Target, an endonuclease from a candidate division SR1 bacterium (possibly a single domain): MKETLPFIEYNTSNKDYARYNRKNPTPAELKLWKEVLNKDQLGYRFLRQKLLSGFIADFYCSKLLLVIEVDGEIHNEQKEYDEERSKVLNDLGIFVMRFSNEQVLNDIDGVREEIKKQIFERSFVLGFR

Starting binder, a nanobody (VHH): QVQLVESGGGLVQAGGSLRLSCAASGITFDDFIMAWYRQDPGKQRALVARIASSGLSAYDDSVKGRFTISRDNAKNTVHLQMNSLKPEDTAVYYCNAVDWPTEEQYWGQGTQVTVSS

A model of the two together, with the target as the first chain:
Amino acid sequence: MKETLPFIEYNTSNKDYARYNRKNPTPAELKLWKEVLNKDQLGYRFLRQKLLSGFIADFYCSKLLLVIEVDGEIHNEQKEYDEERSKVLNDLGIFVMRFSNEQVLNDIDGVREEIKKQIFERSFVLGFR
Amino acid sequence: QVQLVESGGGLVQAGGSLRLSCAASGITFDDFIMAWYRQDPGKQRALVARIASSGLSAYDDSVKGRFTISRDNAKNTVHLQMNSLKPEDTAVYYCNAVDWPTEEQYWGQGTQVTVSS
């Protein structure tokens, strides 16, 4: 019985509604999208704001089973939710990369290189290279 | 200089198990995709399993459900747990490493696995 109630309330109501109603991404999300991920710049198609098992992923590549998240600082009250989200996605074989807003805004080249490494490893192991 | 050293091969009866190990030295292990290949007499080496630094792994269909690849990045080792062995698994097994970003490949010298009926 554990975890049923928090998942249902958090996943289906306020967070999804708030993200659906936003007209613009955060500055860091926009920068990562434009400079690294959109238009298949790294050779793979990423989708924004993809629903995966009740969670919304900032960026998702289905061919690689790869989620990329741009998060602000983790707050204690949301830590349990984020841990459950990562566990559910990992159980589905989805790997989650997380970057802080500061990494994206202040070190986009480093972020790009980390993403390229993960793309190489996953594409190679999955047999696309 | 990269060196890969396999161990754990030997003779086993069909239905038995073996655990192969590969120790890597001379590199930053986390930058490598590790794999096991095997070579039947008179044939080319064939992929058995591979594993990324993150733990993502893939297997040849002939060994799925029987073999498990794993890696220990702290000890610079990769392992192949081989269960429910069959005579057709008899081969020389080779450890392989592929570097990021150069994509250079490195090979061990191989370890013999023989499965008797």

The site lay mainly along the target's helix from Glu113 to Leu126, flanked by Phe95 on a strand and Arg129 in a loop. Numbering is sequential along each chain rather than by an antibody scheme. All structures and binding effects here were predicted, not measured.

In the starting model, the binder's CDR1 formed a salt bridge from Asp31 to target Lys117 and laid Ile33 against the helix. CDR2 covered target Phe95, Glu121, Arg122 and Phe124 to Leu126. In CDR3, Trp100 rested on target Lys116, Lys117 and Phe120, with Val98 and Glu103 also in contact. A script chose each change and applied it to the baseline, the best design up to that point.

## Trial 1: Ala52 to Ile

Grafting Ala52 to Ile onto the baseline loosened its predicted grip on the target. The methyl group of this CDR2 alanine had sat against target Glu121. The variant could not be placed reliably, so its contacts were unknown, but a branched side chain may have been too bulky so close to the helix.

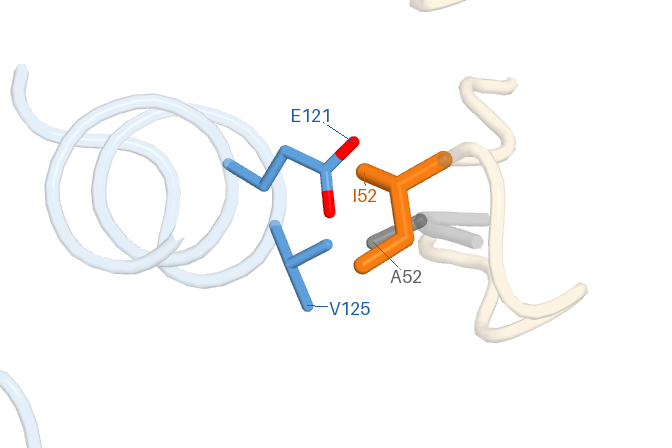
Ala52 to Ile near target Glu121 and Val125, with the old side chain gray, the new one orange and target residues blue. The close-ups each come from a single predicted structure, whose polar contacts are dashed; the text goes by what most predictions agree on, which may be fewer bonds.

## Trial 2: Leu56 to Met

For the binder carrying Leu56 to Met, the modelled association was strongly disfavored relative to the baseline. This CDR2 leucine had nestled among target Arg122, Val125 and Leu126. Methionine is also hydrophobic, but longer and more flexible. No dependable pose emerged, leaving a poorer shape match as only a possible cause.

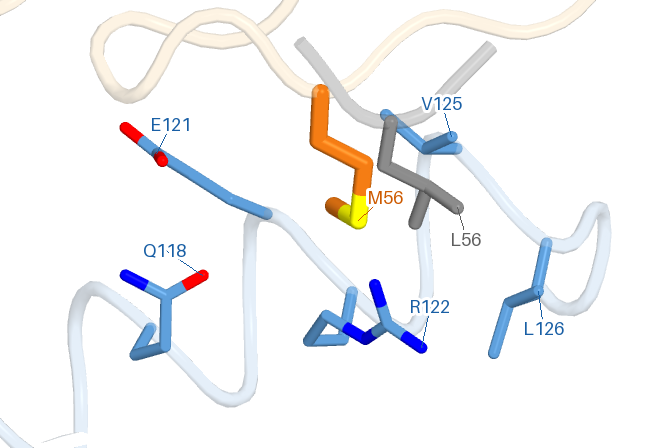
Leu56 to Met, with target Gln118, Glu121, Arg122, Val125 and Leu126.

## Trial 3: Glu103 to Asp

Bearing Glu103 to Asp, the binder was predicted to bind much less strongly. The CDR3 glutamate had leaned on target Phe120 and formed a salt bridge with Arg129. Aspartate keeps the charge but is one carbon shorter, which may have compromised both contacts, although the variant's position was too uncertain to tell.

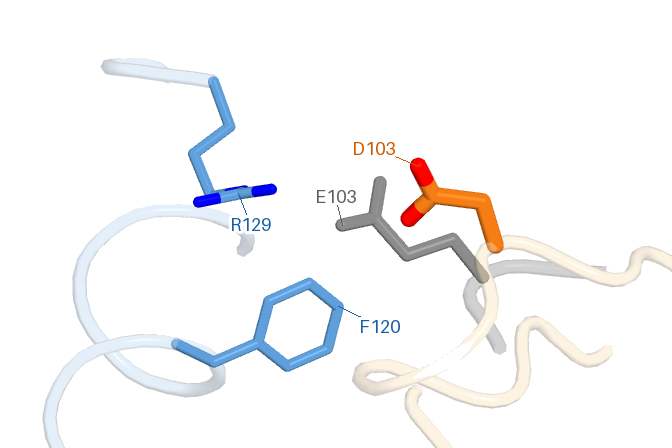
Glu103 to Asp, overlaid on the earlier design's pose, with target Phe120 and Arg129.

## Trial 4: Ser54 to Thr

Introducing Ser54 to Thr improved the computed grip, and the variant became the baseline. Both residues lay against target Phe95 from CDR2. Threonine keeps the hydroxyl and adds a methyl group, which plausibly gave the aromatic ring more nonpolar surface to rest on.

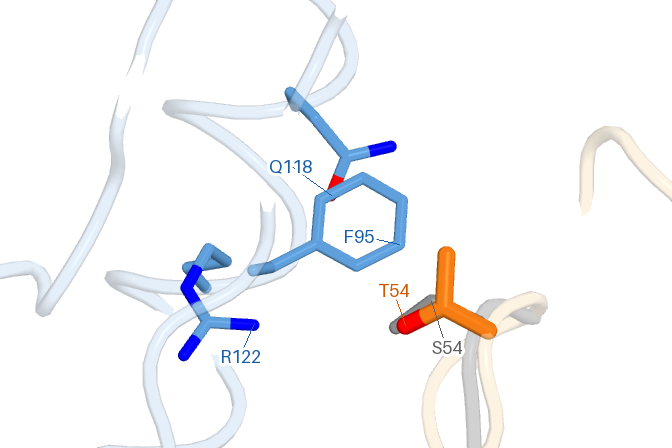
Ser54 to Thr, with target Phe95, Gln118 and Arg122.

## Trial 5: Asp30 to Glu

With Asp30 to Glu, the predicted association was on par with the baseline, and the change was not kept. This CDR1 residue hydrogen-bonded to target Lys117 through its own backbone both before and after, so a longer acidic side chain apparently had nothing to add.

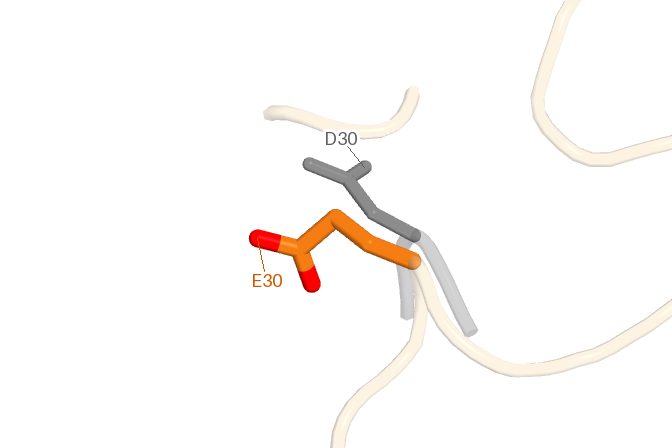
Asp30 to Glu, with no target residue near enough to draw.

## Trial 6: Val98 to Tyr

Bearing Val98 to Tyr, the binder was expected to bind far less strongly. The CDR3 valine had touched target Phe124, and tyrosine reached Phe120 as well. Elsewhere, binder Ile33 traded Phe120 for Val125, Trp100 came away from Lys116, and Asp30 lost its backbone bond to Lys117. The large ring seemed to gain its contact by unsettling the surrounding interface.

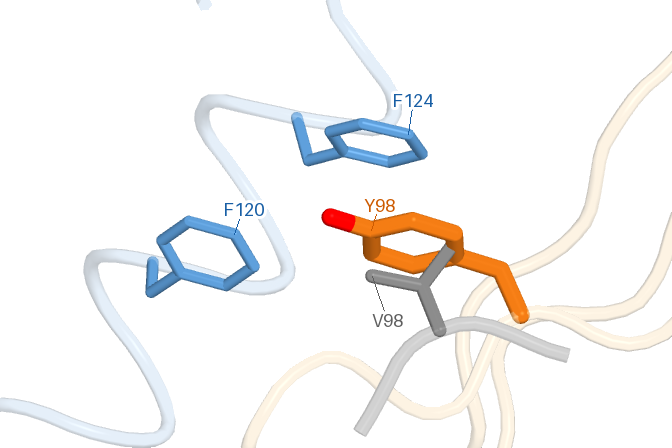
Val98 to Tyr, with target Phe120 and Phe124.

## Trial 7: Ser53 to Gln

Grafting Ser53 to Gln onto the baseline greatly loosened its modelled grip. In the baseline, this CDR2 serine hydrogen-bonded to target Glu121 through both its hydroxyl and its backbone. The variant had no trustworthy placement. Glutamine can also donate hydrogen bonds, but was perhaps too long for such a close pairing.

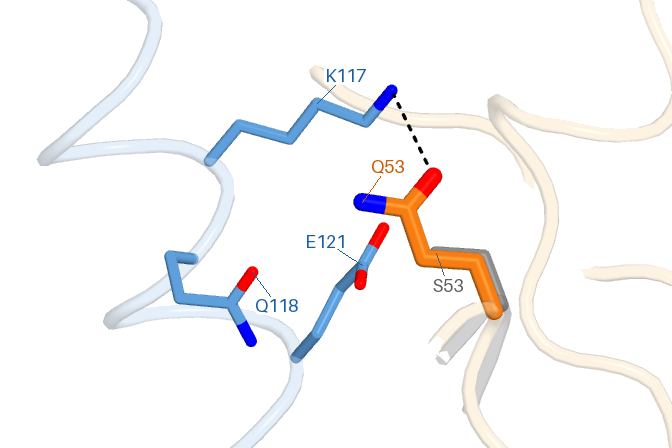
Ser53 to Gln, with target Lys117, Gln118 and Glu121.

## Trial 8: Ile33 to Val

For the binder carrying Ile33 to Val, the computed association roughly matched the baseline, so isoleucine stayed. It had spanned target Phe120, Glu121 and Phe124 from CDR1. The shorter valine gave up Phe120 and held the rest, suggesting that the lost contact contributed little.

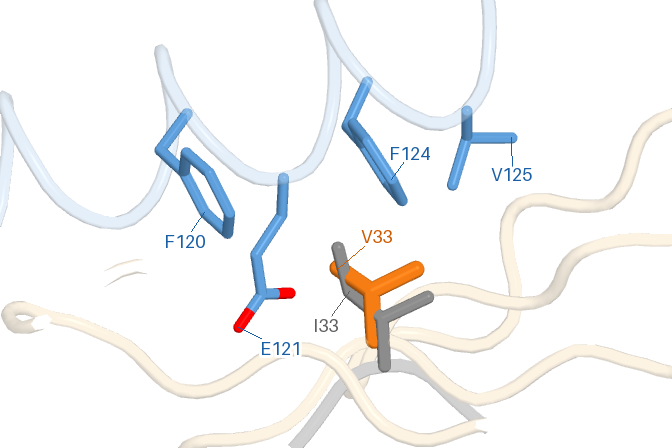
Ile33 to Val, with target Phe120, Glu121, Phe124 and Val125.

## Trial 9: Asp30 to Thr

Bearing Asp30 to Thr, the binder was predicted to bind more strongly, and it became the baseline. The backbone hydrogen bond to target Lys117 persisted, so the contacts did not explain the gain. Since glutamate had made no difference, removing the charge or adding a branched side chain may have suited CDR1.

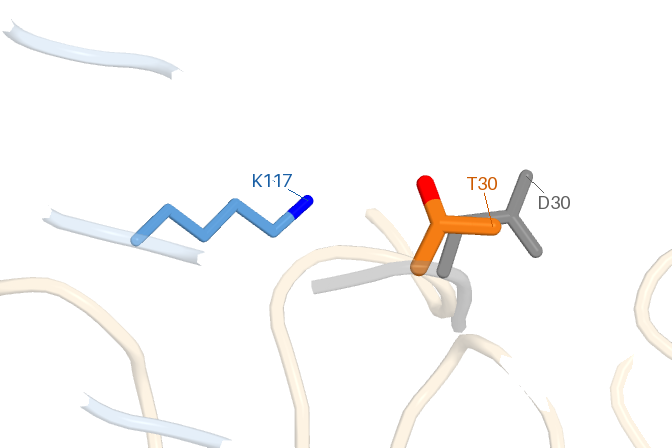
Asp30 to Thr, with target Lys117.

## Trial 10: Phe32 to His

Adding Phe32 to His tightened the predicted grip, and the change was carried forward. The CDR1 phenylalanine had only grazed target Glu121, and histidine made no lasting contact with the target. Any benefit from the smaller, more polar ring was presumably indirect, perhaps through the shape of the loop.

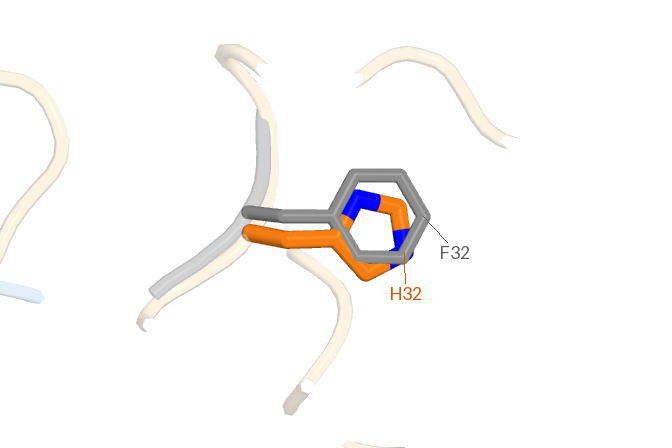
Phe32 to His, with no target residue in drawing range.

## Trial 11: Ile33 to Val

With Ile33 to Val, now alongside Thr30 and His32, the modelled association was on par with the baseline. Valine again kept target Glu121 and Phe124 while losing Phe120. Isoleucine was retained, though either branched hydrophobic residue appeared adequate.

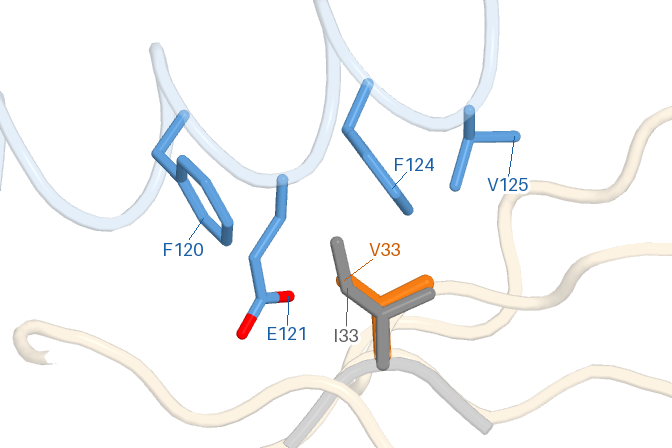
Ile33 to Val, with target Phe120, Glu121, Phe124 and Val125.

## Trial 12: Pro101 to Arg

Bearing Pro101 to Arg, the binder had essentially unchanged predicted strength, and proline stayed. This CDR3 position had made no consistent contact, whereas arginine formed a salt bridge with target Glu113. A bridge at the edge of a site often gains little because water competes for both charges, and losing proline's rigidity may have offset any benefit.

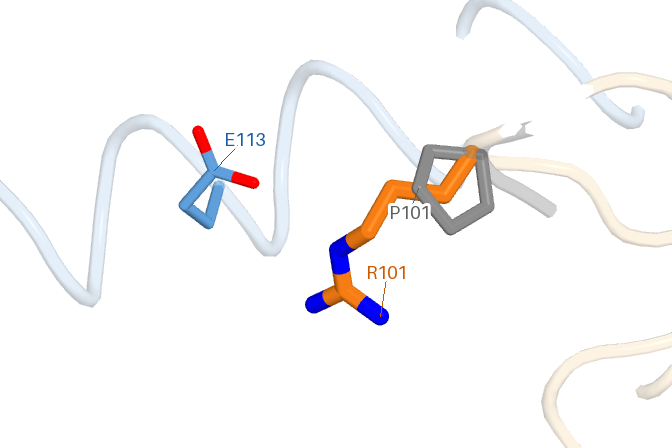
Pro101 to Arg, with target Glu113.

## Trial 13: Ala52 to Leu

Grafting Ala52 to Leu onto the baseline sharply loosened its computed grip. As with isoleucine, the model could not settle on a binding arrangement. Both results suggested that the spot where alanine met target Glu121 had little room for a larger hydrophobic group.

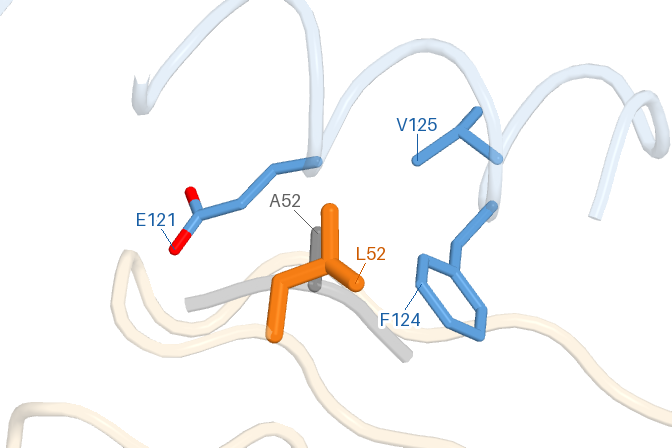
Ala52 to Leu, with target Glu121, Phe124 and Val125.

## Trial 14: Thr28 to Ile

For the binder carrying Thr28 to Ile, the expected association was level with the baseline, which was kept. Neither residue engaged the target consistently from this CDR1 position, so the added hydrophobic surface apparently found no partner.

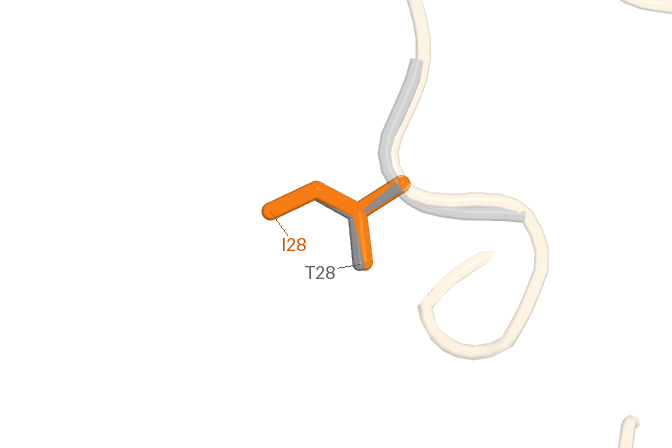
Thr28 to Ile, with no target residue close enough to show.

## Trial 15: Leu56 to His

Bearing Leu56 to His, the binder was predicted to bind less strongly. Histidine touched target Phe95 and hydrogen-bonded to Arg122, while binder Arg50 gained a bond to the backbone of Arg129. However, leucine's packing against Arg122, Val125 and Leu126 was gone. Together with the methionine result, this suggested that the patch favored leucine's shape as well as its nonpolar character.

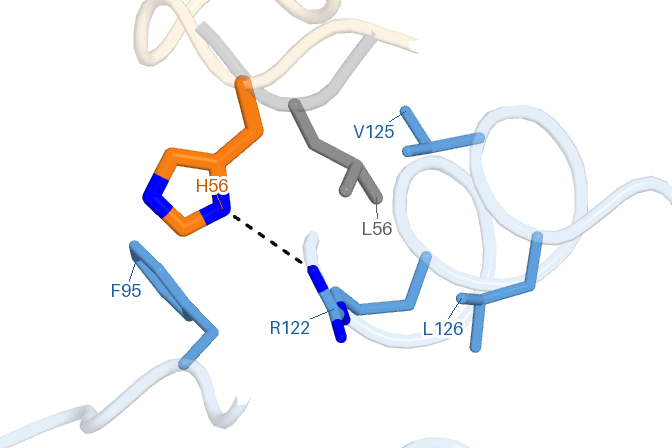
Leu56 to His, with target Phe95, Arg122, Val125 and Leu126.

## Trial 16: Glu103 to Leu

Introducing Glu103 to Leu loosened the modelled grip. Leucine still lay against target Phe120, and binder Ile33 picked up Val125, but the salt bridge to Arg129 disappeared. Aspartate had suffered a larger setback on an earlier baseline despite its charge, so glutamate's value probably came from reach and packing as well as acidity.

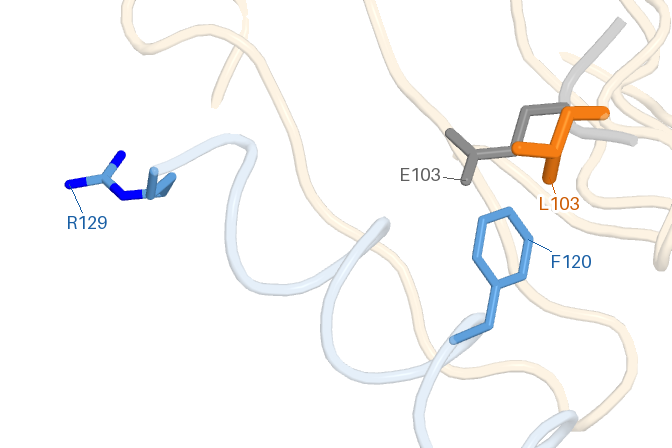
Glu103 to Leu, with target Phe120 and Arg129.

## Trial 17: Arg50 to Ile

With Arg50 to Ile, the predicted association was disfavored relative to the baseline. This CDR2 arginine had both rested on target Phe124 and Val125 and hydrogen-bonded to their backbone. Isoleucine kept the packing and extended it to Phe128, but its side chain cannot donate hydrogen bonds. Exposed carbonyls near a helix end suit a positive donor, which likely mattered more than the extra packing.

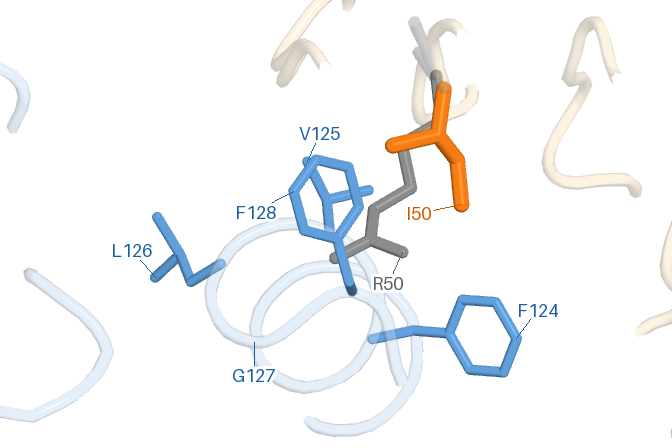
Arg50 to Ile, with target Phe124, Val125, Leu126, Gly127 and Phe128.

## Trial 18: Val98 to Trp

Bearing Val98 to Trp, the binder was computed to bind far less strongly. Like tyrosine, tryptophan added target Phe120 to valine's contact with Phe124, and this time binder Glu103 lost its hold on Phe120. Both aromatic replacements appeared to crowd out neighboring contacts.

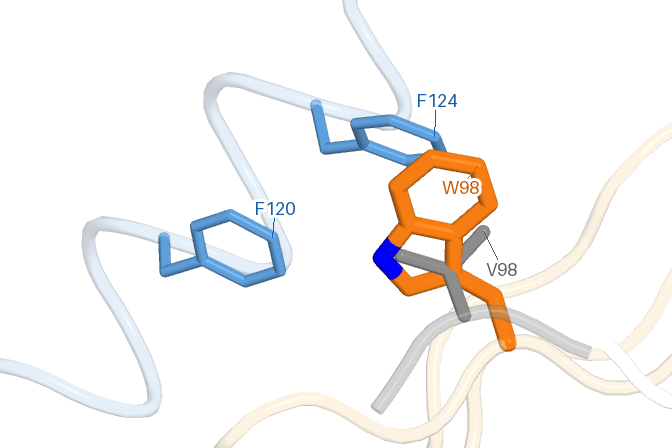
Val98 to Trp, with target Phe120 and Phe124.

## Resulting design

The best design, reached in trial 10, combined Ser54 to Thr, Asp30 to Thr and Phe32 to His. Its predicted binding was far better than that of the starting nanobody, with moderate confidence in the modelled interface.

Final sequence: QVQLVESGGGLVQAGGSLRLSCAASGITFTDHIMAWYRQDPGKQRALVARIASTGLSAYDDSVKGRFTISRDNAKNTVHLQMNSLKPEDTAVYYCNAVDWPTEEQYWGQGTQVTVSS

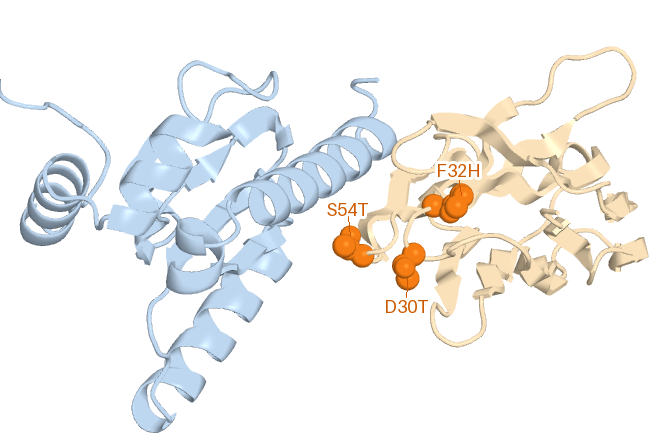
The final complex, with the target pale blue, the binder pale orange and side chains that differ from the start as orange spheres.

## What the target wants

The predictions favored a close fit along the target helix. Target Glu121 was best met by small binder residues, Ala52 for packing and Ser53 for hydrogen bonding. Its hydrophobic surface suited Leu56 against Val125 and Leu126, a compact Val98 against Phe124, and either isoleucine or valine at binder position 33. Long charged side chains served the end of the site, with binder Arg50 bonding to the target backbone and Glu103 reaching Arg129. Binder Asp31, Ala58 and Trp100 also contacted the target but were never varied.

The computed gains came from modest changes at the margins: threonine at binder position 54 against target Phe95, and threonine at 30 and histidine at 32, neither explained by a new contact. The predictions argued against enlarging binder positions 52 and 53, putting aromatics at 98, replacing Leu56, shortening Glu103, or making Arg50 or Glu103 hydrophobic. A new contact was a poor guide by itself, especially when it came at the cost of an existing one.